# Side-chain swaps in a nanobody against peptidase S26

The target is the conserved region of peptidase S26 from Alphaproteobacteria.

Target sequence: MKIFPLMFLSCGALASTSFVHREPLVVWNASASVPIGLYAVQPIGDLAVTDLVVARPPAPLADWLTERHYLPKGAPLIKRVAALPGQKICRDGLAVSVDGIVMTQAREQDHADRPLPVWSGCFVLLPGEAFLLNWNEAASLDGRYFGAFPIEGVVGRAAPLWTREDD

Starting nanobody, numbered sequentially along the chain: EVQLVESGGGVVQPGGSLRLSCAASGFEFGFLWMYWYRQAAGIERELIASIKGKDDIKYVDSVKGRFTISRDNSENTMYLQMNSLRAEDTGLYYCAARRPGRTGEDPYWGQGTLVTVSS

Computed backbone of the complex, before any changes:
Amino acid sequence: MKIFPLMFLSCGALASTSFVHREPLVVWNASASVPIGLYAVQPIGDLAVTDLVVARPPAPLADWLTERHYLPKGAPLIKRVAALPGQKICRDGLAVSVDGIVMTQAREQDHADRPLPVWSGCFVLLPGEAFLLNWNEAASLDGRYFGAFPIEGVVGRAAPLWTREDD
Amino acid sequence: EVQLVESGGGVVQPGGSLRLSCAASGFEFGFLWMYWYRQAAGIERELIASIKGKDDIKYVDSVKGRFTISRDNSENTMYLQMNSLRAEDTGLYYCAARRPGRTGEDPYWGQGTLVTVSS
Repeated sequence: MKIFPLMFLSCGALASTSFVHREPLVVWNASASVPIGLYAVQPIGDLAVTDLVVARPPAPLADWLTERHYLPKGAPLIKRVAALPGQKICRDGLAVSVDGIVMTQAREQDHADRPLPVWSGCFVLLPGEAFLLNWNEAASLDGRYFGAFPIEGVVGRAAPLWTREDD
Repeated sequence: EVQLVESGGGVVQPGGSLRLSCAASGFEFGFLWMYWYRQAAGIERELIASIKGKDDIKYVDSVKGRFTISRDNSENTMYLQMNSLRAEDTGLYYCAARRPGRTGEDPYWGQGTLVTVSS
């Protein structure tokens, strides 16, 4: 097969996605906060607490994740929905709570001894916001550091296709 | 809570330059949507520049090509480099910030820094 026709097909597919804003069907997770591997992106309908979602961080957060080499440029996050609008989120020191129930602890530094973001106080999630937290993973970079997440950035539900976790 | 402190205002001649700074605290600076507003005498405060990310920077037409907004996350500071200043650029300059996903809430505001362009 000649390389020219293959390059044309590849360019056409990329241009199509740019013009129609289609969501990715499959994503790769390199983060340790969930099993490393490939995940299908499924429609989610209404969000629910405990949903595992694929989420595109807003530009300031995306830039920070890329600059720190936590996430490749353009890669989405895969995190759980820990709270939805109307629920109250607090951080007191390192303790992160939802509706008065402590869910996890933040860390002061990442694995490279770099400072992690700090916020404090309480807020109620507004319409258009979610709180994303992998509360069972101490090393997860999620709402414990960057607070509320815009729901418009949630692209779908993550379902595992292939993961390295063999059991 | 987010706190914003502007600095760098002053008196300059027409055609001169100033660099305004806005130091932010209370939330991780790298995650804020940051804005510059200005207010001339007798006029409502107007947005003149915004920076949401390094590839998401916008200006109003009256300052485009003359003003440059930027941010330095290591210093937790946003800047406004103002070149080719004109008399109509005189006014109070306000830093503003918004946390992403806080649709419909008022921005956090600084106290303002005065810029006067006169001979």

Every structure and outcome here is computed, and none has been measured.

## T103→W

Were the binder to carry T103→W in CDR3, how would it fare against its parent, the starting design? Likely worse, so the parent stays. T103 has no stable contact with the target, and the mutant cannot be placed reliably, so contacts do not explain the loss.

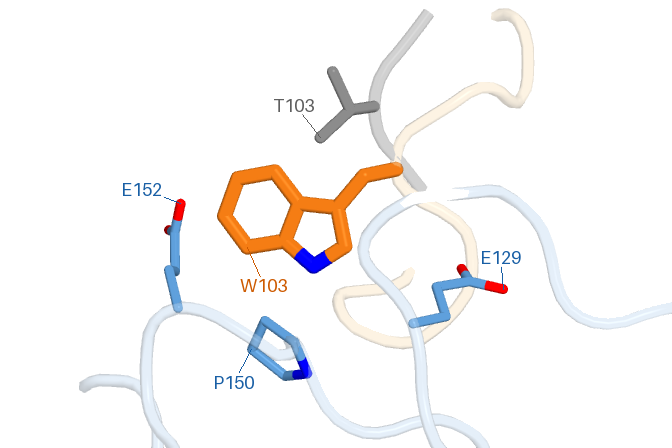
T103→W overlaid on the parent's pose near target E129, P150 and E152, with the old side chain gray, the new orange and the target blue. In every panel, a dashed line is a polar contact in that particular model; a bond that most other predictions lack is treated as absent in the text.

## W33→Y

Is W33→Y in CDR1 likely to gain or lose affinity? It is predicted to gain, and this mutant becomes the parent. Both rings rest on target P60. The smaller one may fit that helical proline more comfortably, though the unchanged contact gives no clear reason.

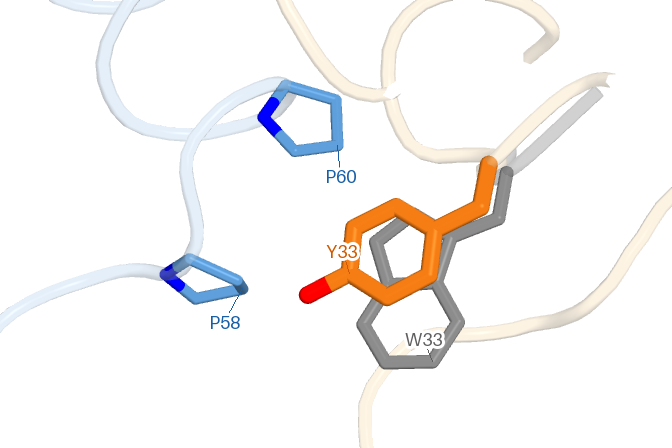
W33→Y beside target P58 and P60.

## Y33→G, G53→N and K54→S

True or false: Y33→G, with G53→N and K54→S in CDR2, weakens binding? True, and greatly, the prediction says. The parent stands.

In the parent, Y33 covers target P60, G53 grazes target A59 and D63, and K54 lies against D63 with a backbone hydrogen bond. The mutant has no dependable pose. Losing the ring or crowding position 53 could each hurt, but their effects cannot be separated.

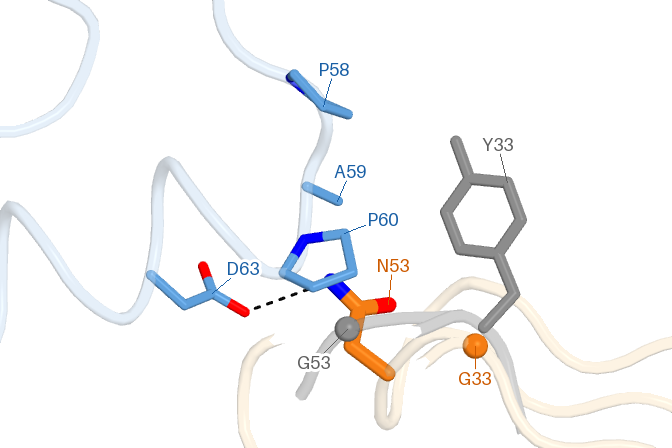
G53→N and Y33→G near target A59, P60 and D63.

## P100→F

Any binding penalty from P100→F in CDR3? None; it brings a large predicted bonus and is carried forward.

Proline reaches only target P58, whereas phenylalanine spans P58, P60, L61, F146 and P150. Binder T103 also gains a backbone hydrogen bond to target E129. The broad ring probably buries a hydrophobic patch that proline leaves mostly uncovered.

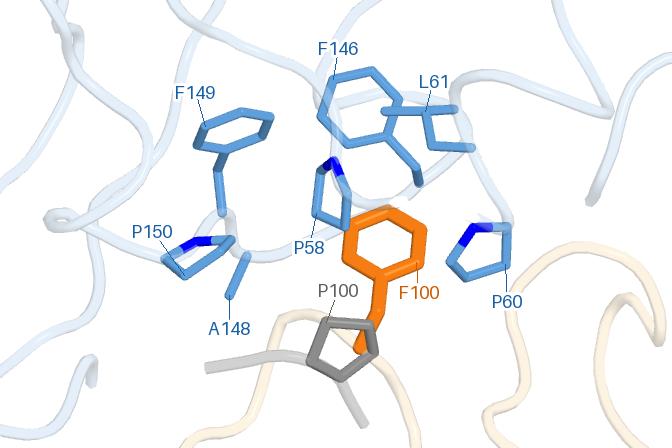
P100→F among target P58, P60, L61, F146 and P150.

## D56→E

Does D56→E in CDR2 reduce affinity? No, predicted affinity seems steady, and the parent is kept. Aspartate skims target A59, while the longer glutamate settles against it. With the charge unchanged, a little more contact with alanine apparently counts for little.

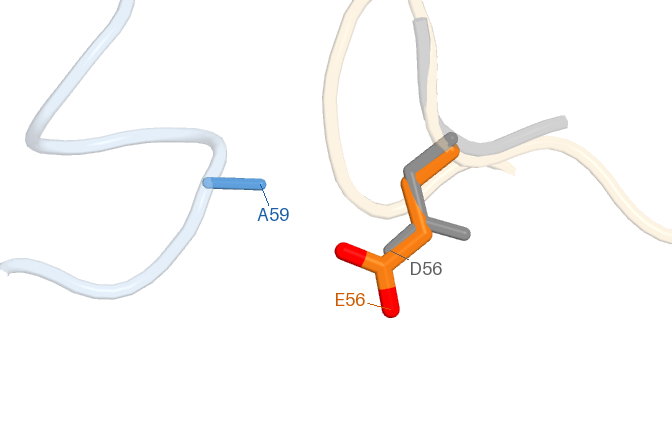
D56→E next to target A59.

## R102→Y

How would a binder carrying R102→Y in CDR3 compare with the parent? Likely far worse, so arginine stays.

R102 leans on target F123 and E129, forming a salt bridge with the latter. Tyrosine merely brushes target W119, and binder T103 trades its backbone hydrogen bond to E129 for another hydrogen bond. A rigid, neutral ring seems to replace neither arginine's reach nor its charge.

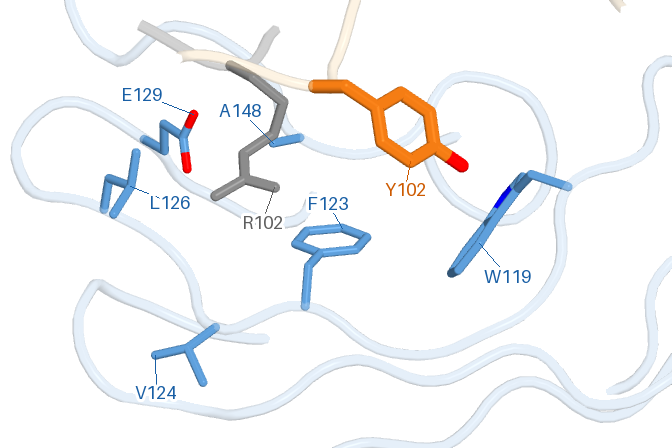
R102→Y with target W119, F123 and E129.

## F27→Q, K52→M and F100→W

Is it true that F27→Q, K52→M and F100→W together make a weaker binder? Yes, a far weaker one by prediction, and none is kept.

The nanobody adopts a different pose. Position 27 loses its faint touch on target W119, and position 52 moves from the edge of target A59 and P60 onto P58. W100 meets only target L61 and W64, abandoning most of the patch under F100. Tryptophan may be too large there, but any of the swaps could be responsible.

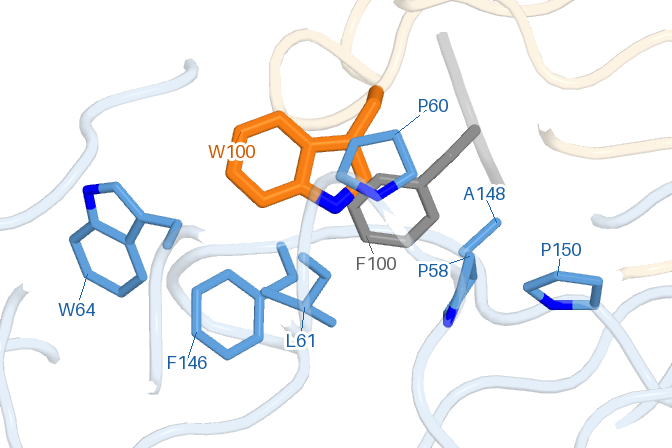
F100→W near target P58, L61, W64 and F146.

## R102→M

Does R102→M carry a binding penalty? Yes, a penalty is predicted, and the parent remains.

Methionine keeps target F123 and adds W119, but the salt bridge to target E129 goes, as does binder T103's backbone bond there. Elsewhere, binder E28 gains target W64 and a salt bridge to R68, and binder G101 bonds to the backbone of target A148. Those gains and the flexible chain may be why methionine costs less than tyrosine.

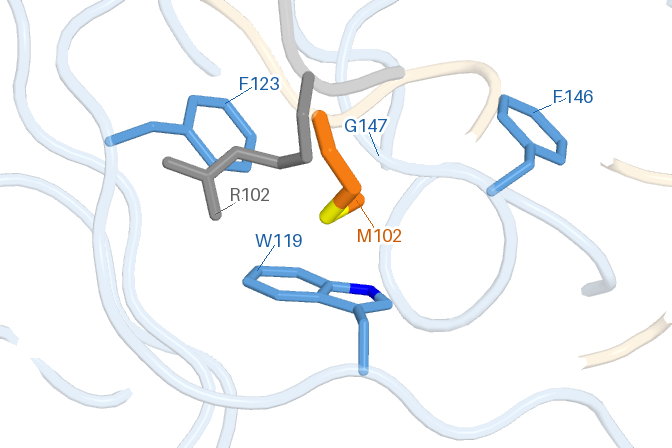
R102→M near target W119 and F123, with the parent overlaid on the new pose.

## K52→F

Does K52→F in CDR2 lower affinity? Yes, computed affinity falls sharply, so lysine stays. K52 only grazes target A59 and P60, and the mutant's pose is too uncertain to explain the drop. Perhaps a bulky ring cannot fit where a flexible, charged chain does.

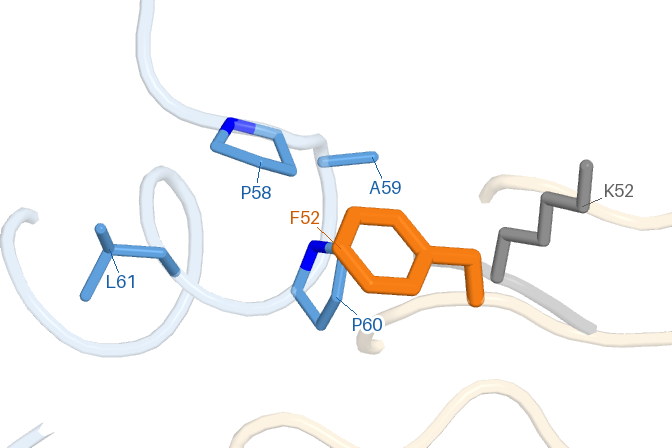
K52→F overlaid on the parent's pose near target A59 and P60.

## E28→D, F31→L and G101→Y

Were the binder to take E28→D, F31→L and G101→Y, how would it fare? Likely far worse, which leaves the parent in place.

Position 28 exchanges target P117 for a hydrogen bond to W64 and a salt bridge with R68. L31 retains phenylalanine's target partners, L61, W64, P117 and F146. Y101 presses on target A148 and P150, which glycine only skims, while binder F100 loses P150 and R102 stops packing against target F123 and E129. The new ring may displace its CDR3 neighbours, although it is not tested alone.

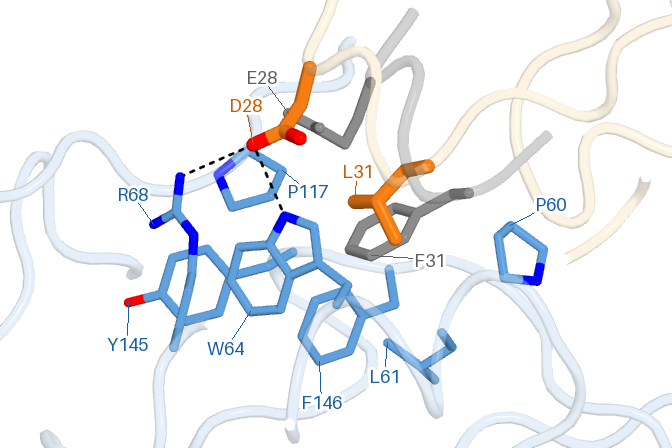
F31→L and E28→D with target L61, W64, R68 and P117.

## E28→W, G30→I and R102→I

Should we expect a gain or a loss from E28→W, G30→I and R102→I? A large loss of affinity is expected, and the swaps are dropped.

In a shifted pose, W28 extends from target P117 to P115 and L116, I30 firms up a light touch on target W64, and I102 meets target W119 and F123 without the E129 salt bridge. Binder F31 and G101 gain contacts, but F100 loses target P150. Replacing arginine plausibly contributes, since the single swaps at 102 also hurt.

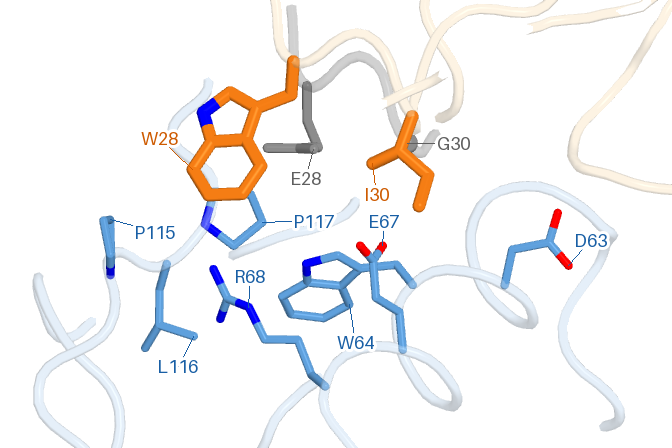
E28→W and G30→I near target W64, P115, L116 and P117.

## F31→L, I57→K and T103→W

True or false: combining F31→L, I57→K and T103→W weakens binding? False; predicted binding strengthens, and this mutant is the new parent.

L31 holds target L61, W64 and P117 but releases F146, while binder E28 gains a hydrogen bond to target W64 and a salt bridge with R68. Position 57 has no lasting contact before or after. W103 gives up threonine's backbone bond and spreads from target P150 across E129, A148 and F149, as binder F100 loses P150 and R102 loses E129. Since T103→W alone hurts the starting design, its effect may depend on the surrounding residues.

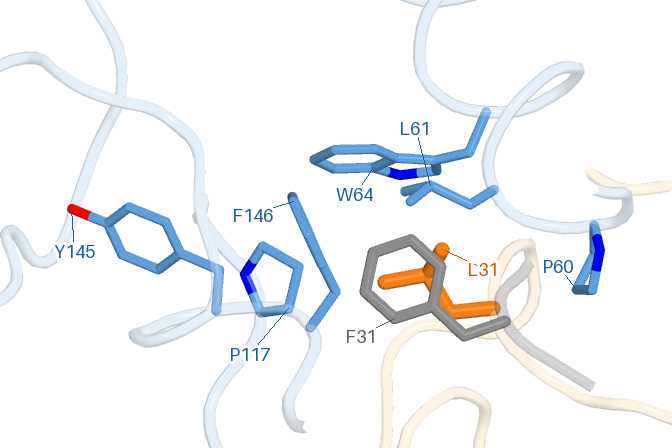
F31→L among target L61, W64, P117 and F146.

## K52→Y

Is there a price for K52→Y? Yes, a heavy one in predicted binding, so the parent stands. Lysine rests on target A59, whereas tyrosine reaches P58 and P150. The pose shifts and binder W103 lifts off target A148 and F149, again suggesting that position 52 has no room for a ring.

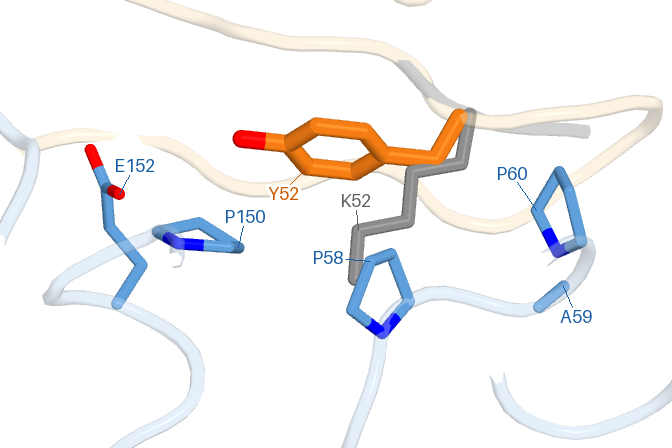
K52→Y near target P58, A59 and P150, with the parent overlaid on the new pose.

## L31→F

Does the reversal L31→F reduce affinity? Yes, modelled affinity decreases, and leucine is retained. Phenylalanine keeps leucine's partners and regains target F146, but binder F100 loses target P60. This mutant isolates a benefit of leucine in this parent, perhaps because it leaves F100 space on the patch they share.

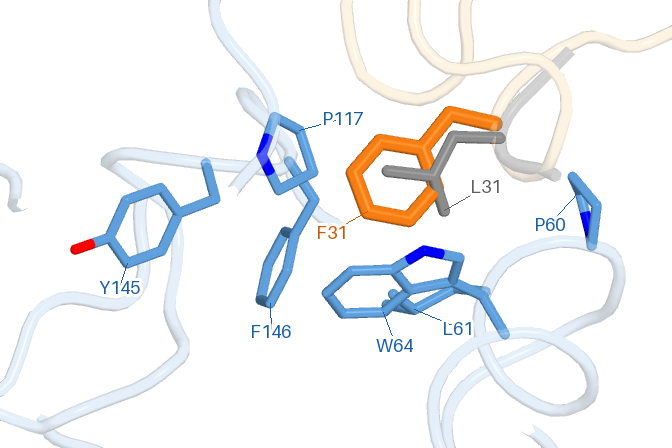
L31→F with target P60, L61, W64 and F146.

## F27→Y

How would the binder fare with F27→Y in CDR1? Likely on par with the parent, which is kept. Phenylalanine sits against target V118, while tyrosine lightly touches V118, W119 and Y145. This edge of the interface seems indifferent to the added hydroxyl.

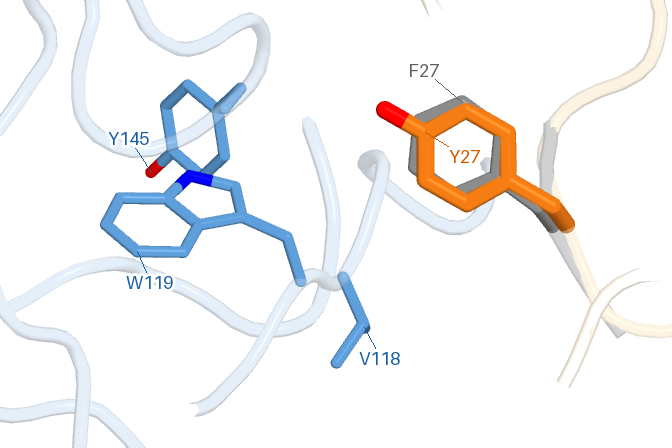
F27→Y beside target V118, W119 and Y145.

## E28→L

Would E28→L in CDR1 gain or lose affinity? It is predicted to lose a great deal, so glutamate stays. Leucine still lies against target W64 and P117, but cannot form the hydrogen bond to W64 or the salt bridge with R68. Those polar interactions appear to be what matters here.

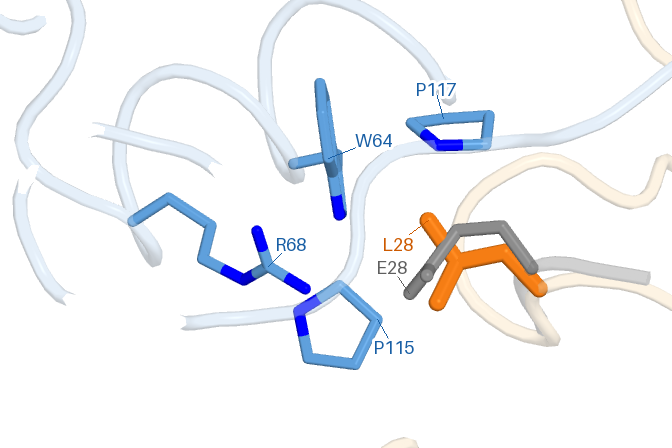
E28→L near target W64, R68 and P117.

## What the predictions favor

The best design of the series carries F31→L, W33→Y, I57→K, P100→F and T103→W. It ranks far above the start, and its interface is modelled with confidence.

Final sequence: EVQLVESGGGVVQPGGSLRLSCAASGFEFGLLYMYWYRQAAGIERELIASIKGKDDKKYVDSVKGRFTISRDNSENTMYLQMNSLRAEDTGLYYCAARRFGRWGEDPYWGQGTLVTVSS

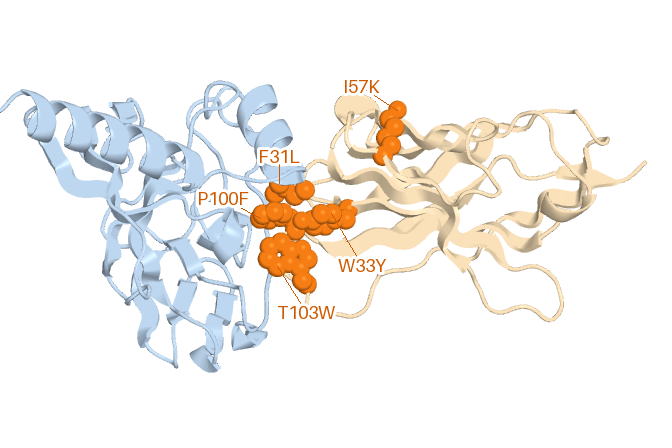
The final complex, with the target pale blue, the binder pale orange and side chains that differ from the start as orange spheres.

The predictions favor a hydrophobic centre with carefully sized side chains: phenylalanine at binder position 100 on target P58, P60, L61 and F146, leucine at 31 on target L61, W64 and P117, and tyrosine at 33 on target P60.

Around it, they favor glutamate at 28 facing target W64 and R68, and lysine at 52 beside target A59. Arginine at 102 beats every replacement tried, although the best design keeps its contact with target F123 without the salt bridge. Binder W103 covers the target loop from A148 to P150, and K54 bonds to target D63 and E67, but their separate contributions are unknown.

The predictions discourage aromatic rings at 52 and hydrophobic replacements at 28 or 102. On the weaker evidence of combined swaps, they also discourage stripping the ring from 33 or adding bulk to F100 or G101. Extra contact tends not to pay when it dislodges a neighbour.